# Tuning a minibinder against an HTH Mu-type protein

Our target was the HTH Mu-type domain-containing protein from Enterobacterales.

Target sequence: MALNEWFSASELAGLPGLPGDKSSVNRKANKEEWKKRQKKGVKGVAFEFHISSLPTETQEALGLESVVSDEGDIDIEALSKIIESVELLLASRAKKISPATKAKVVAILYRAFKSSNFIDIKLIKETVDLVA

Starting binder: SERERRVRRYRRRVRRLARRFLRAAGGDDSPEARRLRLALEILEALAEEDDPEMFEEAFMEVEERVERFVRRRRRQ

Modelled complex:
Amino acid sequence: MALNEWFSASELAGLPGLPGDKSSVNRKANKEEWKKRQKKGVKGVAFEFHISSLPTETQEALGLESVVSDEGDIDIEALSKIIESVELLLASRAKKISPATKAKVVAILYRAFKSSNFIDIKLIKETVDLVA
Amino acid sequence: SERERRVRRYRRRVRRLARRFLRAAGGDDSPEARRLRLALEILEALAEEDDPEMFEEAFMEVEERVERFVRRRRRQ
């Protein structure tokens, strides 16, 4: 993903942490001495401001698209432990469930882990007892 | 098909039980409420298995747990 680090006052106006009009954004940028560069290919004097100079709230708003699209932030270690626990518990059971259902069980347990940030072995066993 | 009708019927039963739970929970995020939410999700997944006996046994257990949860909330 290509990350844009430079923004004009009109692009910044109205974002969280900044005034709603570009004149006010420009005044704030000058007063706080934001890192800036001259915008290329535009008649007159127009500036872009570097993301590092913006209020934290504004930086978060500008960066959220790349962070929100990060579907690869899977906790591989936790997922592996959940899968292993499910498989070990199922191996001792006579009743078996389809691979599709097993996958759903693992996904549901992983989601529970993500919301609590804690692998609850008791919960995993209770779940396996329910399906097997 | 017969299987498709059974799965739809089972899903409706799970959803009805889930609505009953949600009315009593009112957005409660306690460990007990979270465990019941998870159990209801598992039950919906089981509706698709070709094992009606397994579903009925699991449903009865989860239903009893929901009933206990609802009763406790009414005493408070």

Every structure and binding outcome here came from computation, not from experiment.

## 1. Leu38Trp

We began in the binder's second helix, where Leu38 rested against target Ile108, Leu123 and Thr127. Computationally, the binder carrying Leu38Trp bound unfavorably compared with the starting design. It could not be placed reliably, perhaps because the large ring fitted poorly in these surroundings. The starting design remained the template, our name for the best design so far.

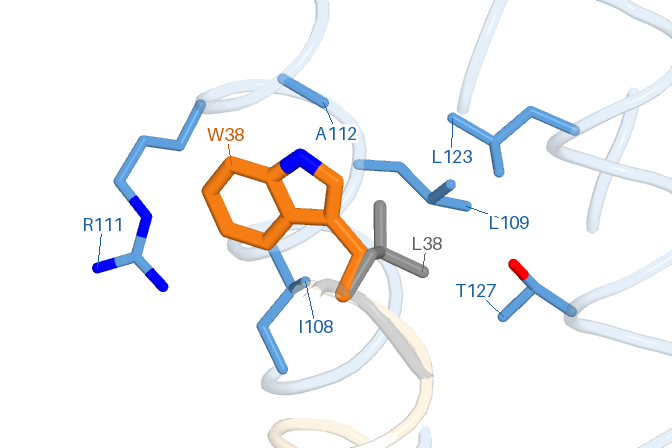
Leu38Trp overlaid on the template's pose near target Ile108, Leu123 and Thr127, with the old side chain gray, the new orange and target residues blue. Each close-up shows one of several predicted models, with close polar atoms joined by dashes; the discussion ignores those that don't recur across predictions.

## 2. Glu49Asp/Met54Asp/Glu57Arg

The binder's loop residue Glu49 hydrogen-bonded to target Ser98 and Thr101. In its third helix, Met54 lay against target Lys95 and Ile97, while Glu57 had no lasting partner. The mutant showed better predicted binding and became the template.

Asp49 kept only the Thr101 bond, Asp54 formed a salt bridge with Lys95, and Arg57 hydrogen-bonded to the backbone of target Leu130. These new polar links plausibly helped, though no single swap could be credited.

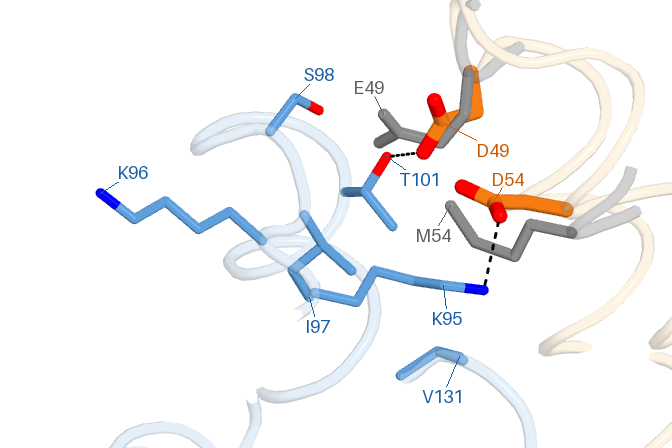
Glu49Asp/Met54Asp with target Lys95, Ile97, Ser98 and Thr101.

## 3. Glu41Phe/Leu46Glu/Glu61Val

Binder Glu41 touched target Ile108 and paired with Arg111, while Leu46 met target Val131 and Glu61 met Leu130. This mutant's engagement likely faded sharply, and no trustworthy complex emerged. Removing a salt bridge and setting a charge against valine could both have hurt.

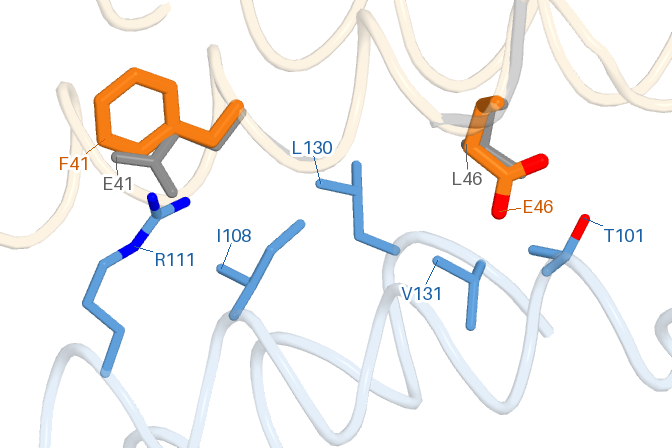
Glu41Phe/Leu46Glu overlaid on the template's pose, near target Ile108, Arg111 and Val131.

## 4. Glu48Gln

Glu48, at the end of the binder's second helix, formed a salt bridge with target Lys104. Computationally, the Glu48Gln binder bound comparably to the template, which we kept. Glutamine hydrogen-bonded to the same lysine, suggesting that a neutral polar partner was enough here.

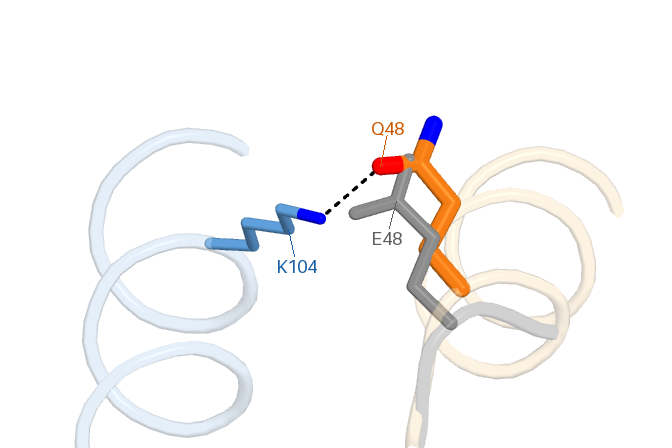
Glu48Gln beside target Lys104.

## 5. Leu38Trp/Leu46Ile

Binder Leu38 sat against target Ile108, Leu123 and Thr127, and Leu46 against Val131. The double mutant showed much poorer predicted binding.

Trp38 traded Thr127 for target Ala112, Ile46 held no stable contact, and binder Glu41 lost Ile108. The ring may have disturbed its neighbor, while isoleucine's branching may have shortened its reach.

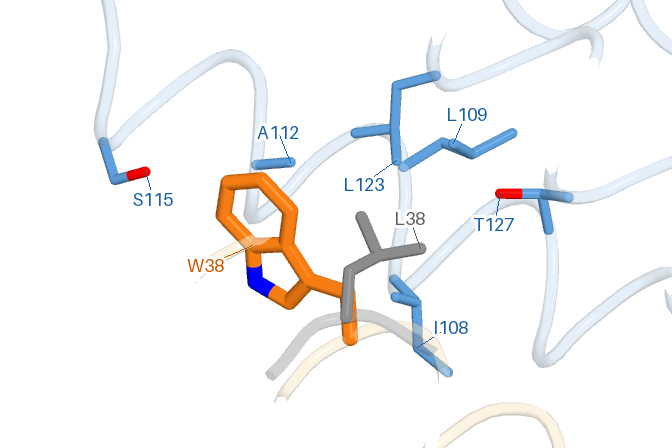
Leu38Trp among target Ile108, Ala112, Leu123 and Thr127.

## 6. Leu38Trp

Next came tryptophan alone on this template, replacing the leucine that touched target Ile108, Leu123 and Thr127. Engagement likely fell a long way.

Trp38 contacted only target Ala112 and Leu123, and binder Glu41 again lost Ile108. This swap was therefore enough for a large predicted loss, perhaps because here the ring loosened the fit around Ile108.

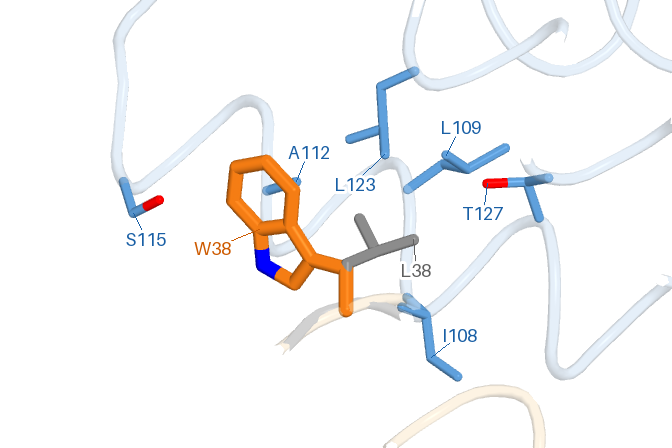
Leu38Trp with target Ile108, Ala112 and Leu123.

## 7. Arg35Val/Leu38Trp/Asp49Glu

Binder Arg35 paired with target Glu126, Leu38 occupied its patch around target Leu123, and Asp49 hydrogen-bonded to target Thr101. In the calculations, this mutant bound less favorably than the template.

The binder repositioned. Val35 lay on target Leu123, Glu126 and Thr127, Trp38 reached target Leu109 and Ala112 but missed Ile108, and Glu49 regained the backbone of target Ser98. Binder Ile42 and Arg57 both left target Leu130, losses that may have outweighed the gains.

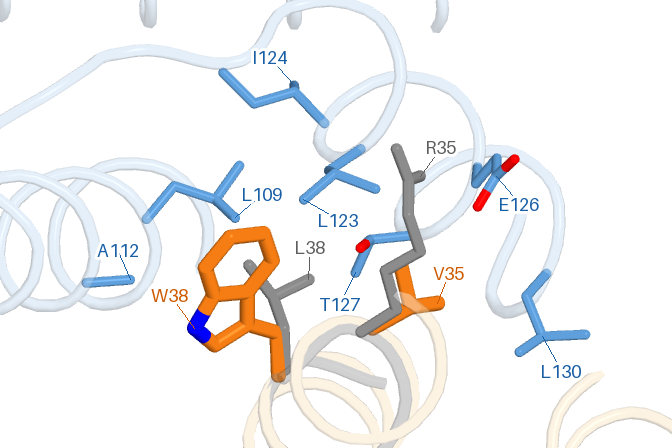
Arg35Val/Leu38Trp near target Leu109, Ala112, Leu123 and Glu126, with the old binder overlaid on the new pose.

## 8. Ala45Asn

Ala45, in the binder's second helix, nestled against target Lys104. The Ala45Asn mutant showed poorer predicted binding. Asparagine touched the same lysine, so the contacts did not explain the drop. Its polarity or weaker taste for helices might have mattered.

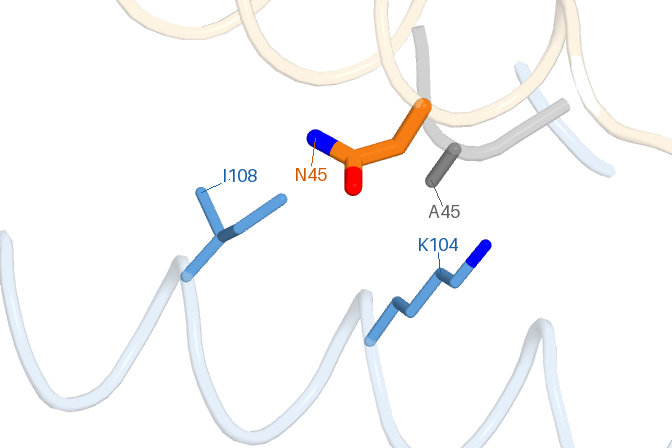
Ala45Asn beside target Lys104 and Ile108.

## 9. Asp54Leu/Ala58Ile/Arg65Ile

Along the binder's third helix, Asp54 paired with target Lys95, Ala58 met target Leu130, and Arg65 grazed target Glu126. Engagement likely weakened greatly, and the model found no convincing placement. Leucine could not keep the salt bridge, and Ile58 may have crowded Leu130.

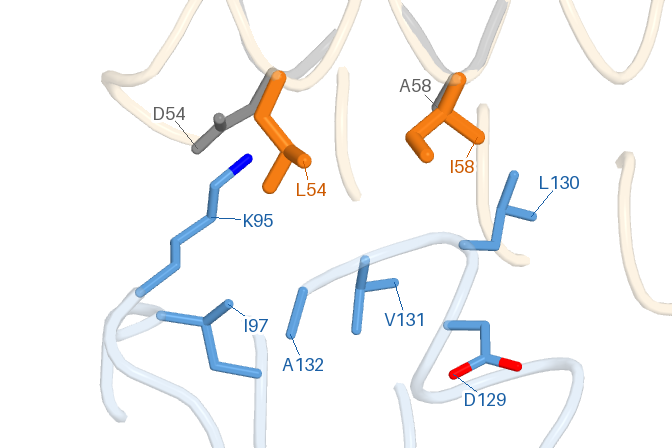
Asp54Leu/Ala58Ile overlaid on the template's pose, near target Lys95 and Leu130.

## 10. Ile42Glu/Asp49Met/Arg57Leu

Binder Ile42 sat among target Val105, Ile108, Thr127 and Leu130, while Asp49 and Arg57 hydrogen-bonded to target Thr101 and the Leu130 backbone, respectively. Computationally, the mutant bound far less favorably than the template.

Its position was uncertain. Burying a carboxylate in a greasy patch seemed the likeliest problem, although both hydrogen-bonding side chains were also gone.

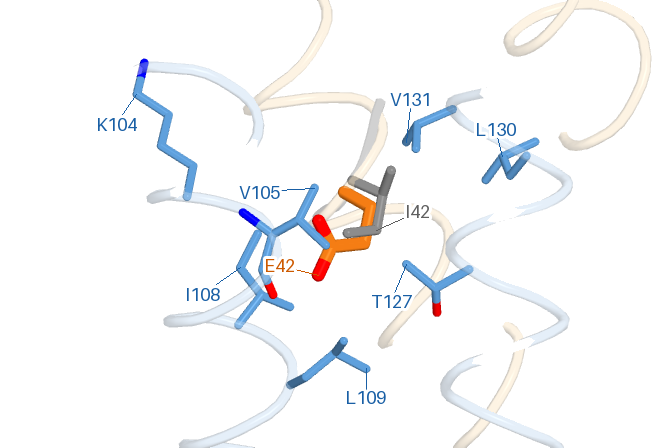
Ile42Glu overlaid on the template's pose, among target Val105, Ile108, Thr127 and Leu130.

## 11. Arg35Lys/Glu41Gln/Ile42Met

Binder Arg35 and Glu41 formed salt bridges with target Glu126 and Arg111, and Ile42 filled the central hydrophobic patch. The mutant showed much poorer modelled binding.

Lys35 preserved its bridge, but Gln41 kept only target Ile108. Met42 reached target Leu109 and Val131 while leaving Leu130, and the binder moved, drawing its Leu38 off Ile108. The missing charge pair and altered shape probably mattered, conservative as each swap looked.

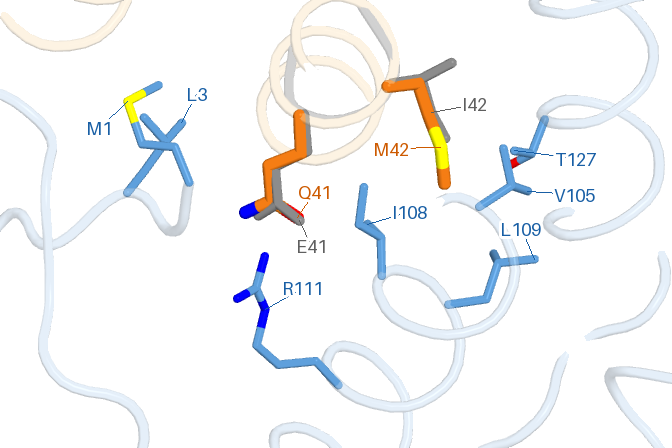
Glu41Gln/Ile42Met near target Val105, Ile108 and Arg111, with the old binder overlaid on the new pose.

## 12. Leu46Met/Glu48Met/Arg57Lys

Binder Leu46 touched target Val131, Glu48 paired with target Lys104, and Arg57 held the backbone of target Leu130. Engagement likely dropped steeply.

The binder settled differently. Met46 retained Val131, but Met48 only brushed Lys104 and Lys57 found no regular partner. Losing those polar links may have cost more than a new bond from Asp49 to target Ser98 repaid.

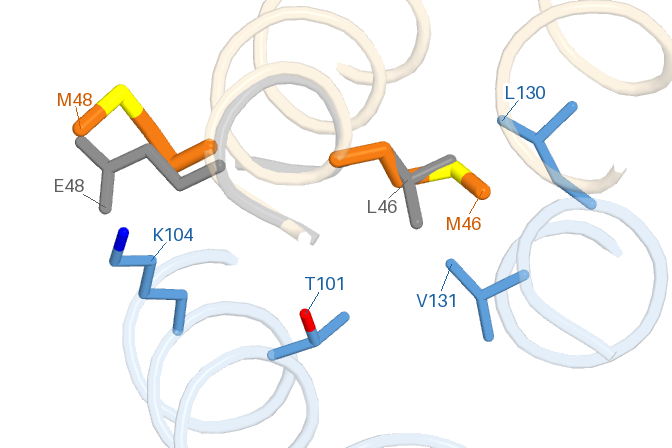
Leu46Met/Glu48Met with target Lys104 and Val131.

## 13. Ala39Ile/Ala45Val

In the binder's second helix, Ala39 hardly reached target Leu130, and Ala45 lay against target Lys104. Computationally, the mutant bound favorably compared with the template, and replaced it.

Ile39 met target Leu123 and Glu126, while Val45 added target Thr101. Nearby, binder Arg35 traded target Glu126 for Lys122, Leu38 gained target Ala112, and both Leu38 and Glu41 lost target Ile108. Larger nonpolar side chains probably filled spare room, though neither swap was tested alone.

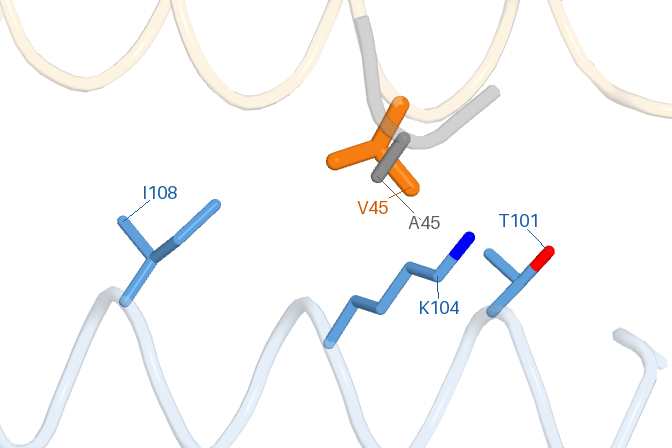
Ala45Val with target Thr101, Lys104 and Ile108.

## 14. Arg35Val

Binder Arg35 now paired with target Asp120 and lay along Leu123 and Lys122, despite the lysine's like charge. The Arg35Val mutant showed poorer predicted binding.

Valine kept only Leu123. Binder Leu38 moved from target Ala112 back to Ile108, and binder Ile39 lost its contacts. Arginine's reach and charge apparently helped organize this end of the interface.

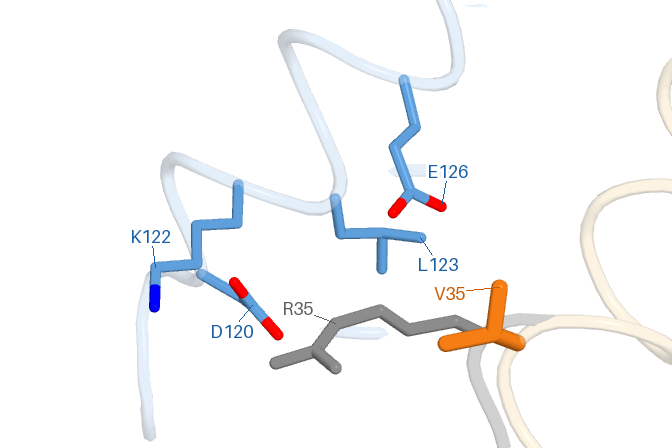
Arg35Val with target Asp120, Lys122, Leu123 and Glu126.

## 15. Leu38Met/Ala58Ile

Binder Leu38 touched target Ala112 and Leu123, and Ala58 touched target Leu130. This mutant's engagement likely faded severely.

Both new side chains kept those partners, but the binder changed position and its Ile39 lost target Leu123 and Glu126. Bulk at 58 may have levered it away, consistent with mutant 9, though neither mutant isolated that swap.

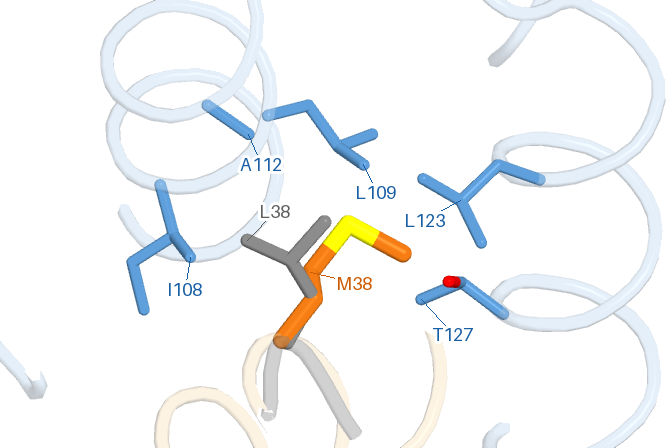
Leu38Met near target Ala112 and Leu123, with the old binder overlaid on the new pose.

## 16. Leu38Trp

Binder Leu38, now accompanied by Ile39 and Val45, contacted target Ala112 and Leu123. Computationally, the binder carrying Leu38Trp bound more favorably than the template and took its place.

Trp38 kept both partners and added target Ile108 and Arg111, while binder Glu41 regained Ile108. The very swap that had hurt earlier now helped. Ile39 and Val45 had presumably seated the helix so that the broad ring could fit.

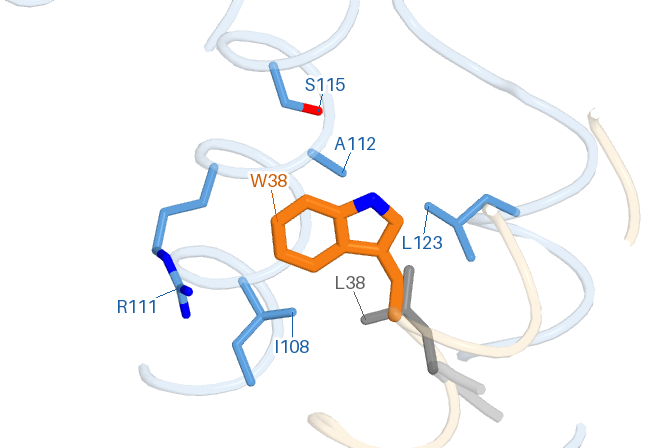
Leu38Trp among target Ile108, Arg111, Ala112 and Leu123.

## 17. Ile39Trp/Val62Arg

Binder Ile39 leaned on target Leu123 and Glu126, and Val62, in the third helix, on target Leu130. The mutant showed far poorer predicted binding, with no dependable arrangement on the target. A second tryptophan may have been too bulky, or arginine ill suited to a leucine partner.

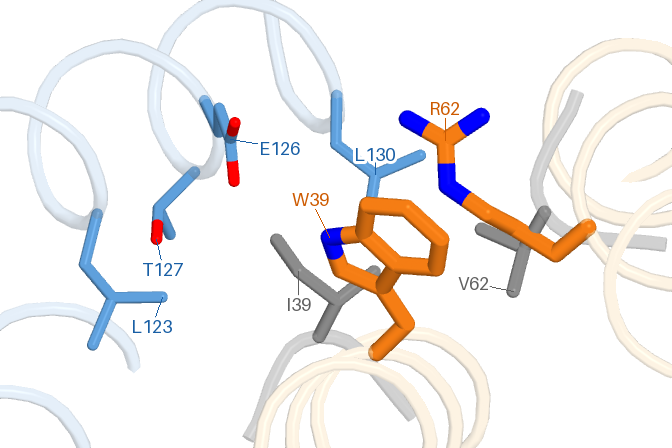
Ile39Trp/Val62Arg with target Leu123, Glu126 and Leu130.

## 18. Trp38Leu/Asp49Glu/Asp54Met

These swaps restored starting residues. Binder Trp38 spanned target Ile108, Arg111, Ala112 and Leu123, Asp49 now lacked a stable partner, and Asp54 paired with target Lys95. Engagement likely declined sharply.

Leu38 kept only Ala112 and Leu123, while binder Glu41 lost Ile108 and Ile42 lost target Val105. Glu49 recovered its hydrogen bonds, Met54 touched target Lys95 and Val131, and binder Asp51 took over the salt bridge. Given mutant 16, removing the ring probably explained part of the loss.

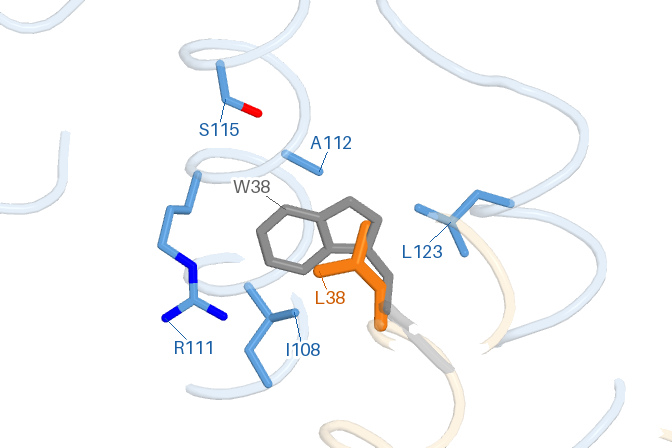
Trp38Leu among target Ile108, Arg111, Ala112 and Leu123.

## 19. Arg35Ala/Leu46Met/Glu61Ser

Binder Arg35 paired with target Asp120 and lay along Lys122 and Leu123. Leu46 met target Val131, and Glu61 skimmed target Leu130. In the calculations, this mutant bound much less favorably than the template.

Ala35 scarcely reached the target, and Ser61 had no lasting contact. Met46 added Leu130, but binder Arg57 lost its bond there. New salt bridges from binder Asp49 and Asp50 apparently could not make up for the arginines' lost contacts.

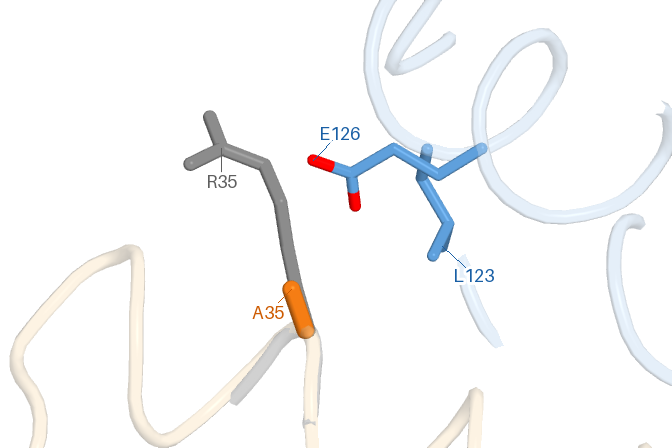
Arg35Ala near target Leu123 and Glu126, with the old binder overlaid on the new pose.

## What the target wanted

The best design was mutant 16, predicted to bind far better than the start, in a confidently modelled complex. It carried Leu38Trp/Ala39Ile/Ala45Val/Glu49Asp/Met54Asp/Glu57Arg.

Final binder: SERERRVRRYRRRVRRLARRFLRAAGGDDSPEARRLRWILEILEVLAEDDDPEDFERAFMEVEERVERFVRRRRRQ

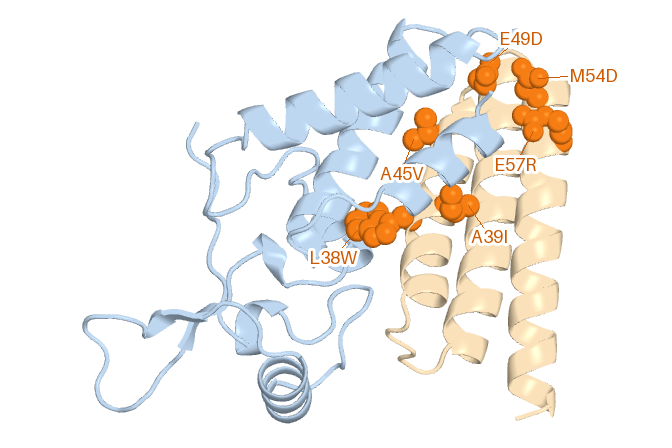
The final complex, with the target pale blue, the binder pale orange and side chains that differ from the start as orange spheres.

The predictions favored a nonpolar stripe along the binder's second helix. Ile42 sat among target Val105, Ile108, Thr127 and Leu130, flanked by Trp38 and Ile39 toward target Leu123, and by Val45 and Leu46 toward target Lys104 and Val131. From the third helix, compact Ala58 and Val62 covered target Leu130.

Around that stripe, they favored complementary polar groups: binder Arg35 with target Asp120, Glu41 with Arg111, glutamate or glutamine at 48 with Lys104, Asp54 with Lys95, Arg57 with the Leu130 backbone, and Arg65 with Glu126.

They disfavored a short side chain at 35 and asparagine at 45. Charges at 42, 46 or 62 and extra bulk at 58 also looked best avoided, though these were tried only alongside other swaps. Above all, size had to suit its setting: tryptophan at 38 was favored only once Ile39 and Val45 were in place.